**Computed variants of an antibody Fv against a DUF1905 domain-containing protein**

Target, a DUF1905 domain-containing protein from Microbacteriaceae: MTGATHTFSAALWLWDFEGGTAWVFATLPERASDAIANVPRAPKPGFGSIRVDVILGGSRWSTSIFPDSKMGRYILPIKKAVRKAEGVDVDDTVEITVTTMD

Starting design, an antibody Fv with VH and VL each numbered sequentially: VH: DVQLQESGPGLVKPSQSLSLTCSVTGYSSSTDYLWSWIRQFPGNKLEWMGYIYEEVPIGFNPSLKSRFSITRDTSKNQFFLKLNSVTTEDTATYYCTRVDLSIGGMDFWGQGTSVTVSS VL: DIQLTQTTSSLSASLGDRVTISCRASQDISNYLNWYQQKPDGTVKLLIYYASNLHSGVPSRFTASGSGRDYSLAISNLEQEDIATYFCQQYGSLPTTFGGGTKLEIK

This is the structural model for those sequences.
Amino acid sequence: MTGATHTFSAALWLWDFEGGTAWVFATLPERASDAIANVPRAPKPGFGSIRVDVILGGSRWSTSIFPDSKMGRYILPIKKAVRKAEGVDVDDTVEITVTTMD
Amino acid sequence: DVQLQESGPGLVKPSQSLSLTCSVTGYSSSTDYLWSWIRQFPGNKLEWMGYIYEEVPIGFNPSLKSRFSITRDTSKNQFFLKLNSVTTEDTATYYCTRVDLSIGGMDFWGQGTSVTVSS
Amino acid sequence: DIQLTQTTSSLSASLGDRVTISCRASQDISNYLNWYQQKPDGTVKLLIYYASNLHSGVPSRFTASGSGRDYSLAISNLEQEDIATYFCQQYGSLPTTFGGGTKLEIK
């Protein structure tokens, strides 16, 4: 069963822990995040992550989005392979489509 | 069934780097699970070190500061720990674990590997 | 960081007994608490997730309850195989943390 589809633009950002591994993410906008968070679901014993299908340019893959309680939004990891395939990098704004699963 | 197995040196000298491998056998969907390193000190205290999702680290214990890194090679079904600048306080048994995202629990643990930091 | 306190570090009981192991969090963790069993050989199993849910394959004589800051694990009809150290873990806030453990012995 497929869930709702959300299309949005987001800038890719770098979470760089001092001296550690750098990670690249996109933040879902407030409207999409709220819509996803408000879908009734079975009791939530897990981390609150949501499985999604993602489209970014010509790339399609399945992954999870994770809640960031500080921002009240979901974050989506963007793999290096996808960034290389699409010619995008940190600070670029990209159009992303996510479809929630389950 | 899924099995996790830690491997690496049992003895490391102070100021060197500790590197461990967790080999995962059996079926594991990459989108349903986190992978984690836990260590247990003498005296039984457990400490979480970090989480990785697919090939992206998504959390780590700030107590490790910048000394710790976690990486994963999905093609080999392995993930790795590196801990730089070790001291005798890093002497512990190191476990790798799988975390089921839907339940929030570490549903499989490796058998643990003992690491002693000593000159 | 959220601290978990298991005030009883060791307890001794007889076969067939019922025991209760407590875990208190330094703040409300909203049922984001798991219980683990560590056997003497070091093997670790998940027993309980999300405060009260029995993990698959765990005997029904294990039960758990709690809310807010106070959680407990109960083991009834103690068996020899229950000799282990029991740990609680909170995952409501990073870093995820563990209790100090409660070692159960059968006399």

All complexes described here were modeled, and every binding outcome is a prediction computed from those models, not a measurement.

1. The first variant carried one swap in CDR-H2, VH Val56 to Ala. In the starting design, Val56 packed against Trp23, Phe25 and Pro77 of the target. The swap brought a large predicted gain, and Ala56 was carried forward in the current lead. The new side chain kept its contacts with the target's Trp23 and Pro77 but no longer reached Phe25. A likely reason is size: the smaller methyl group may sit more comfortably in a crowded hydrophobic spot.

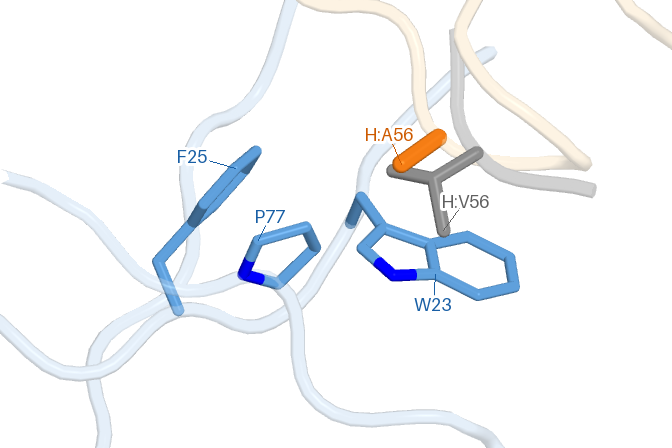
VH Val56 to Ala, with the old side chain in gray, the new one in orange and target residues Trp23, Phe25 and Pro77 in blue. In every panel, a dashed line is a polar contact in that particular model; the discussion ignores those that don't recur across predictions.

2. VH Tyr51 to His was tried next, also in CDR-H2. Tyr51 packed against the target's Phe47. Predicted binding was essentially unchanged, so the current lead kept Tyr51. His51 still packed against Phe47, which may explain the small effect, since both side chains are flat aromatic rings. Elsewhere, VH Tyr53 gained a hydrogen bond to the target's Arg51, while VH Ser102 lost its backbone pairing with Gly46.

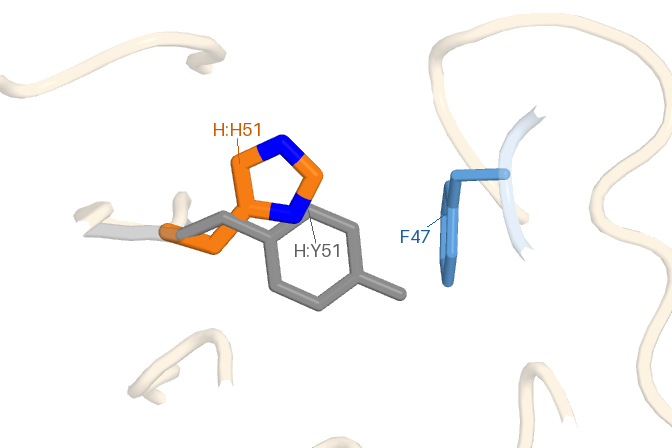
VH Tyr51 to His beside target residue Phe47.

3. The next swap was VH Ile58 to Glu, in the middle of CDR-H2. Ile58 packed against the target's Phe66. This variant scored far below the current lead in the calculation, and Ile58 was retained. Glu58 still lay against Phe66, but a charged side chain is a poor match for an aromatic surface, which probably accounts for much of the predicted loss. The model also lost the salt bridge between VH Asp32 and the target's Arg51, along with the contact of VH Pro57 with Thr21.

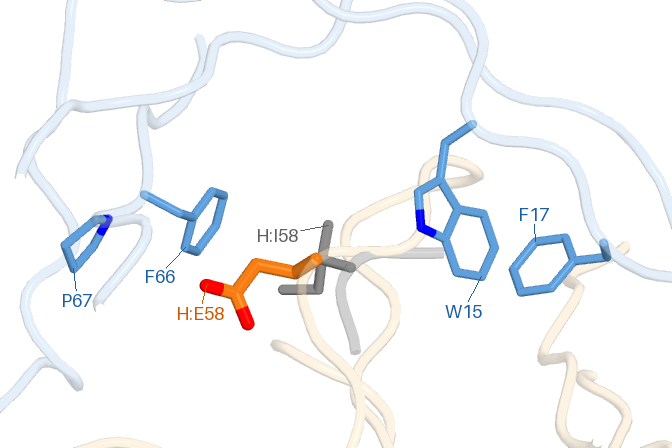
VH Ile58 to Glu, with target residues Trp15, Phe17, Phe66 and Pro67.

4. Two swaps were made together: VH Ser102 to Asp in CDR-H3 and VL Leu94 to Thr in CDR-L3. Ser102 paired backbone to backbone with the target's Gly46, whereas Leu94 had no steady contact with the target. The pair was favored by the calculation, a plain predicted gain, and both swaps entered the current lead. Asp102 kept the pairing with Gly46 and added a salt bridge to the target's Arg51; Thr94 still made no steady contact. The attraction of opposite charges is a plausible reason, although the two swaps were not tested apart.

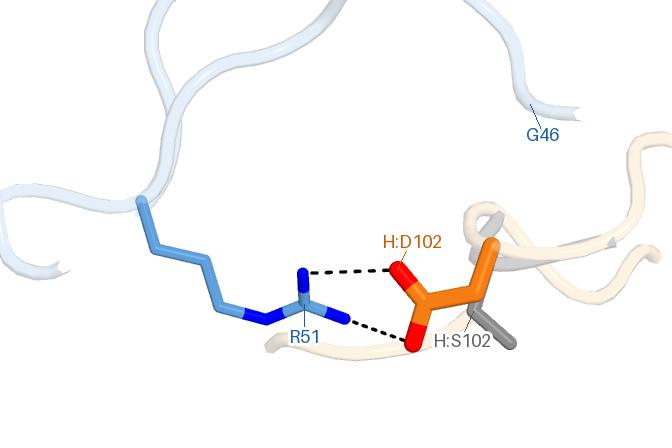
VH Ser102 to Asp, with target residues Gly46 and Arg51.

5. This variant combined VH Phe60 to Val in CDR-H2 with VH Ile103 to Val in CDR-H3. Phe60 packed against the target's Phe17, and Ile103 made only slight contact with Pro45 and Gly46. Predicted binding was plainly improved, and both valines were carried forward. Val60 still packed against Phe17, and Val103 touched the target as lightly as Ile103 had. VH Leu101 also gained a contact with Phe66, while the modeled salt bridge from Asp102 to Arg51 disappeared. The smaller residue at position 60 may relieve crowding, but this pair alone cannot show which swap mattered.

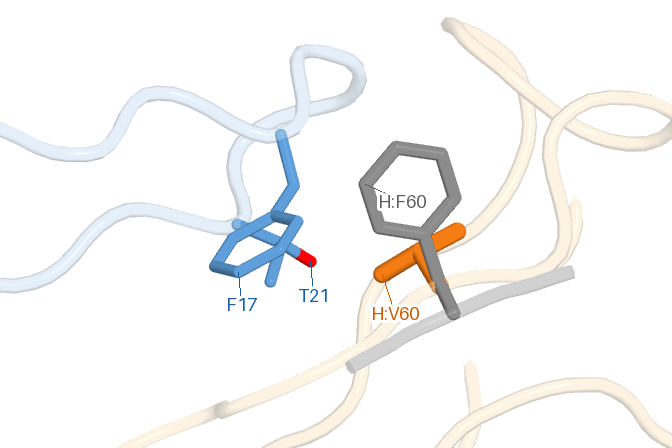
VH Phe60 to Val, with target residues Phe17 and Thr21.

6. Here VH Gly104 to Tyr, in CDR-H3, was joined to VL Tyr49 to Trp, a framework position. Gly104 lightly touched the target's Pro45, Gly46 and Phe47, and Tyr49 packed against Pro45. The double variant was a poorer predicted binder, and neither swap was kept. Tyr104 packed against all three of those target residues, and Trp49 stayed on Pro45, yet VH Leu101 lost its backbone pairing with Phe47. The added bulk may have disturbed this loop contact, though the swaps cannot be judged separately.

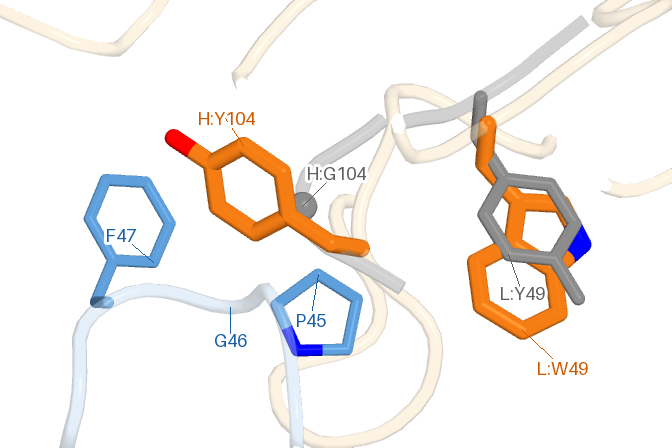
VH Gly104 to Tyr and VL Tyr49 to Trp, with target residues Pro45, Gly46 and Phe47.

7. VH Val103 to Ile reversed one of the earlier CDR-H3 swaps. Val103 lightly touched the target's Pro45 and Gly46. There was no meaningful predicted gain or loss, and the current lead kept Val103. Ile103 made the same light contacts, and the salt bridge between VH Asp102 and Arg51 reappeared in the model. Valine and isoleucine are similar in size and greasiness, so a small effect is unsurprising. The result also suggests that Phe60 to Val supplied most of the predicted gain when the two swaps were made together.

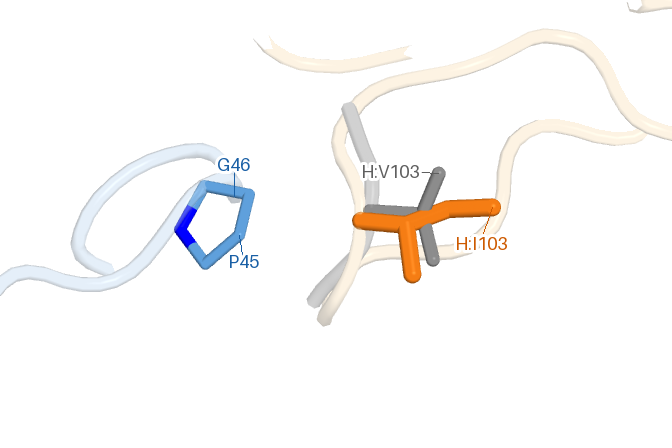
VH Val103 to Ile, with target residues Pro45 and Gly46.

8. VH Tyr51 to His returned, now paired with VH Leu101 to Tyr in CDR-H3. Tyr51 packed against the target's Phe47; Leu101 packed against Phe47 and Phe66 and paired with Phe47 through the backbone. The calculation strongly disfavored the pair, and the current lead was unchanged. His51 now only grazed Phe47. Tyr101 packed against Phe47, Ser49 and Phe66 but lost the backbone pairing. Because His51 alone had been nearly neutral in an earlier lead, the larger Tyr101 is the likelier source of the predicted loss, without being proven so.

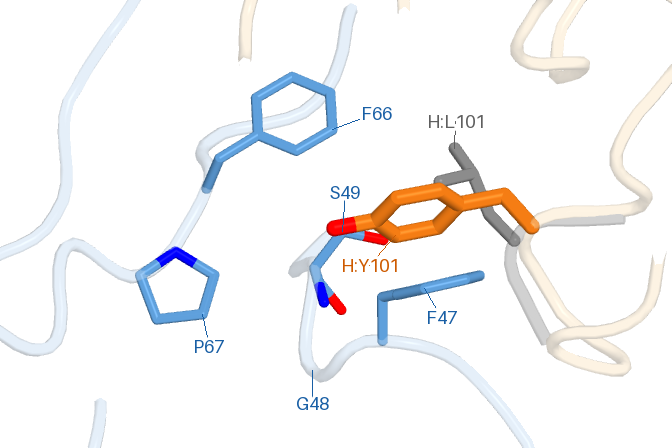
VH Leu101 to Tyr, with target residues Phe47, Gly48, Ser49, Phe66 and Pro67.

9. Position 56 in CDR-H2 was revisited with VH Ala56 to Phe. Ala56 packed against the target's Trp23 and Pro77. The result was a large predicted loss, and Ala56 stayed. Phe56 reached more of the target, packing against Trp23, Phe25, Pro77, Ile78 and Lys79. Meanwhile, VH Pro57 and VH Ser69 lost their contacts with Thr21, as did the backbone hydrogen bond from VH Ile70. The large ring was probably too bulky here, in keeping with the earlier preference for alanine over valine.

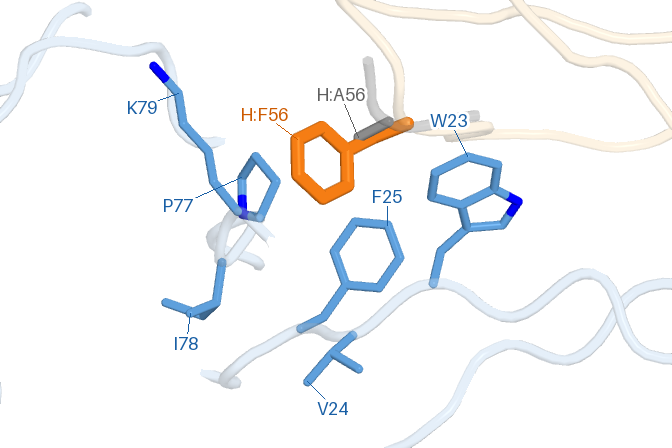
VH Ala56 to Phe, with target residues Trp23, Val24, Phe25, Pro77, Ile78 and Lys79.

10. VH Glu55 to Trp, in CDR-H2, was combined with VL Tyr50 to Asp, in CDR-L2. Glu55 packed against the target's Trp23, and Tyr50 against Pro45. This variant scored far below the current lead, and both swaps were dropped. The model did not settle on a trustworthy placement, so the new contacts cannot be read. Replacing an aromatic residue with a small charged one beside Pro45 could plausibly hurt, but the contribution of Trp55 remains unknown.

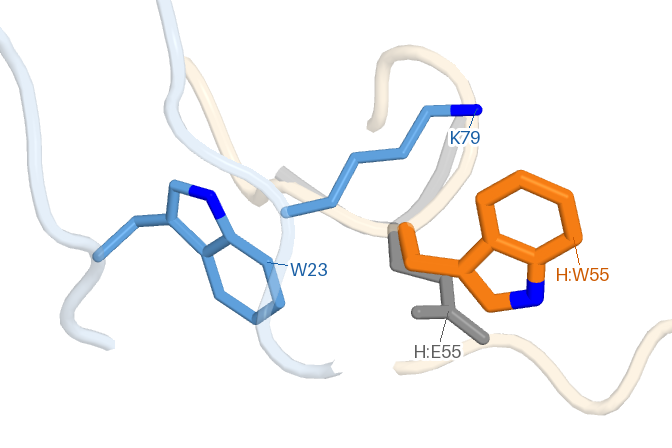
VH Glu55 to Trp, laid onto the earlier design's pose, with target residues Trp23 and Lys79.

11. A second swap at position 58 was VH Ile58 to Ala. In the current lead, Ile58 packed against both Phe25 and Phe66 of the target. Predicted binding was greatly reduced, so Ile58 remained. Ala58 made only a slight contact with Trp15, and VH Ser69 lost its contact with Thr21. Lost hydrophobic surface is the likely reason: alanine is greasy but much smaller than isoleucine.

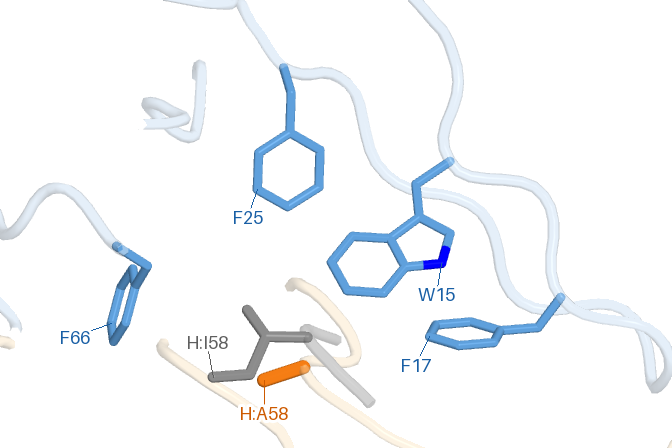
VH Ile58 to Ala, with target residues Trp15, Phe17, Phe25 and Phe66.

12. The neighboring CDR-H2 residue was changed in VH Gly59 to Leu. Gly59 made only a slight contact with the target's Phe17. The variant was a poorer predicted binder, though the drop was smaller than for either swap at position 58, and Gly59 was kept. Leu59 touched Trp15 lightly, while VH Ser69 and the backbone of VH Ile70 both lost their contacts with Thr21. Adding a side chain where there had been none may have pushed this edge of the interface out of place.

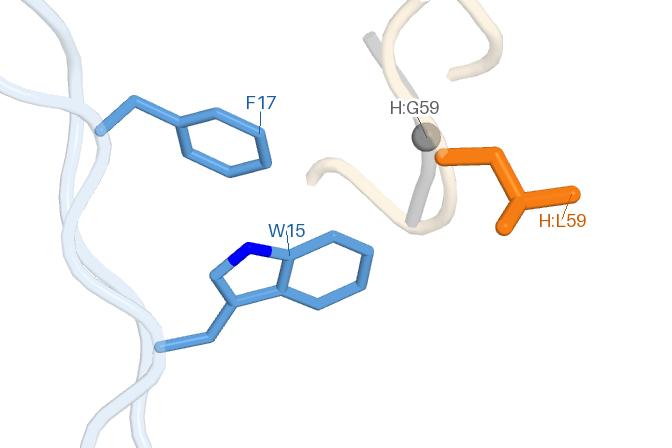
VH Gly59 to Leu, with target residues Trp15 and Phe17.

13. VH Tyr53 to Glu, in CDR-H2, was paired with VL Tyr49 to Phe, in the framework. Tyr53 hydrogen-bonded to the target's Ser64, including its backbone, and packed against Ser64 and Phe66. Tyr49 packed against Pro45. There was a large predicted loss, and the current lead kept both tyrosines. No dependable placement emerged, so the new contacts are unknown. A negative charge in place of an aromatic ring near Phe66 is a reasonable suspect, but the swaps were not separated.

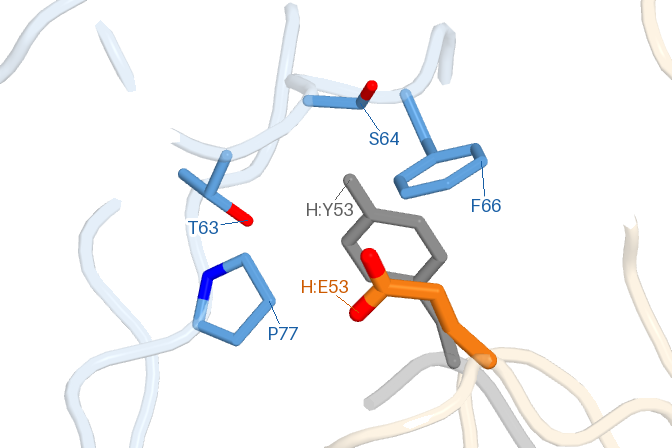
VH Tyr53 to Glu, with target residues Thr63, Ser64, Phe66 and Pro77.

14. The same CDR-H2 position was then changed alone, VH Tyr53 to Phe. Tyr53 held its hydrogen bonds to the target's Ser64 and its packing against Ser64 and Phe66. The variant scored above the current lead by a plain margin, and Phe53 was carried forward. The hydrogen bonds were gone, but Phe53 packed against Ser64, Phe66 and Pro77. VH Thr31 now packed against Thr63 and hydrogen-bonded to Ser64 through its own backbone, and the Asp102 to Arg51 salt bridge was again present. The less polar ring may suit the greasy neighbors better.

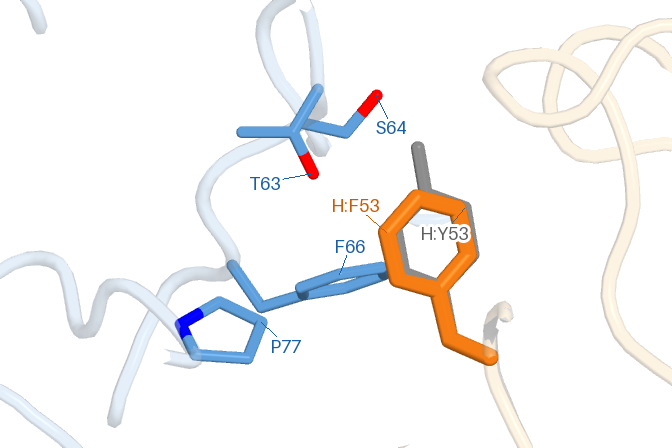
VH Tyr53 to Phe, with target residues Thr63, Ser64, Phe66 and Pro77.

15. VH Pro57 to Asp altered another CDR-H2 contact. Pro57 packed against Phe17, Thr21 and Trp23 of the target. The swap was heavily disfavored by the calculation, and Pro57 was retained. The model gave no reliable placement from which to read contacts for Asp57. A charged side chain is likely to be unwelcome between two aromatic residues.

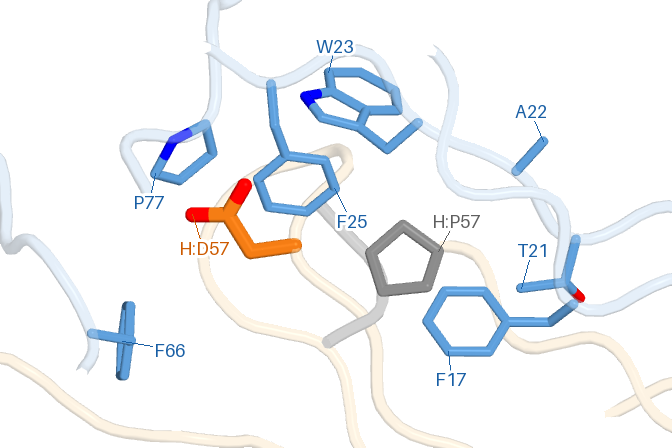
VH Pro57 to Asp, laid onto the earlier design's pose, with target residues Phe17, Thr21, Ala22, Trp23, Phe25, Phe66 and Pro77.

16. VH Leu34 to Ala, in CDR-H1, was combined with VH Pro57 to Tyr, in CDR-H2. Leu34 packed against the target's Phe47 and Phe66; Pro57 packed against Phe17, Thr21 and Trp23. Predicted binding fell far below that of the current lead, and neither swap was kept. Ala34 made no steady contact. Tyr57 packed against Phe25, Phe66 and Ile75, while VH Ile58 lost both Phe25 and Phe66. Lost greasy surface at position 34 and excess bulk at position 57 could both contribute, in unknown shares.

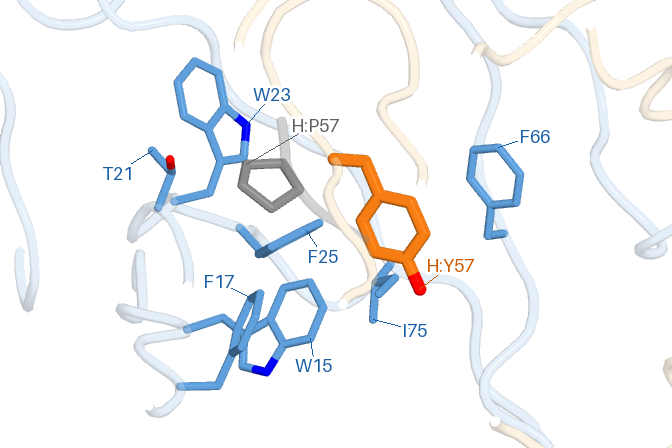
VH Pro57 to Tyr, with target residues Trp15, Phe17, Thr21, Trp23, Phe25, Phe66 and Ile75.

The best predicted binder overall was the variant with VH Tyr53 to Phe, which also carried VH Val56 to Ala, Phe60 to Val, Ser102 to Asp and Ile103 to Val, and VL Leu94 to Thr. Its predicted gain over the starting design was large.

Final design, VH and VL: VH: DVQLQESGPGLVKPSQSLSLTCSVTGYSSSTDYLWSWIRQFPGNKLEWMGYIFEEAPIGVNPSLKSRFSITRDTSKNQFFLKLNSVTTEDTATYYCTRVDLDVGGMDFWGQGTSVTVSS VL: DIQLTQTTSSLSASLGDRVTISCRASQDISNYLNWYQQKPDGTVKLLIYYASNLHSGVPSRFTASGSGRDYSLAISNLEQEDIATYFCQQYGSTPTTFGGGTKLEIK

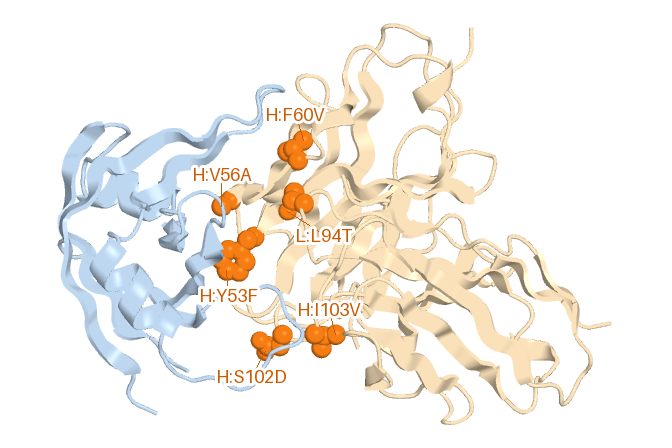
The whole final complex, with the target in pale blue, the binder in pale orange and the side chains that differ from the start as orange spheres.

What this target wants from a binder, as far as the predictions show, is a closely fitted, mostly hydrophobic CDR-H2. They favor a small residue at VH position 56, against Trp23 and Pro77: alanine scored above both valine and phenylalanine. Position 58 needs a sizeable greasy side chain facing Phe25 and Phe66, since glutamate and alanine both failed badly in the calculation. Phenylalanine is favored over tyrosine at position 53, and valine probably over phenylalanine at position 60. Proline is the best choice tried at position 57, and glycine at position 59.

Around the target's Pro45 to Phe47 loop, the predictions favor keeping VH Leu101 and its backbone pairing, although Tyr101 was tested only alongside His51. VH Asp102 can face Arg51 with the opposite charge, but its benefit was never isolated and the salt bridge came and went between models. VL Tyr49 and Tyr50 cover Pro45, and their replacements were tried only in combination. VH position 51 tolerated histidine when changed alone, and position 103 accepted valine or isoleucine.

The predictions advise against charge on the aromatic surface and against added bulk where the fit is tight. Phe56 shows why counting contacts is not enough: it touched more of the target, yet was a much poorer predicted binder.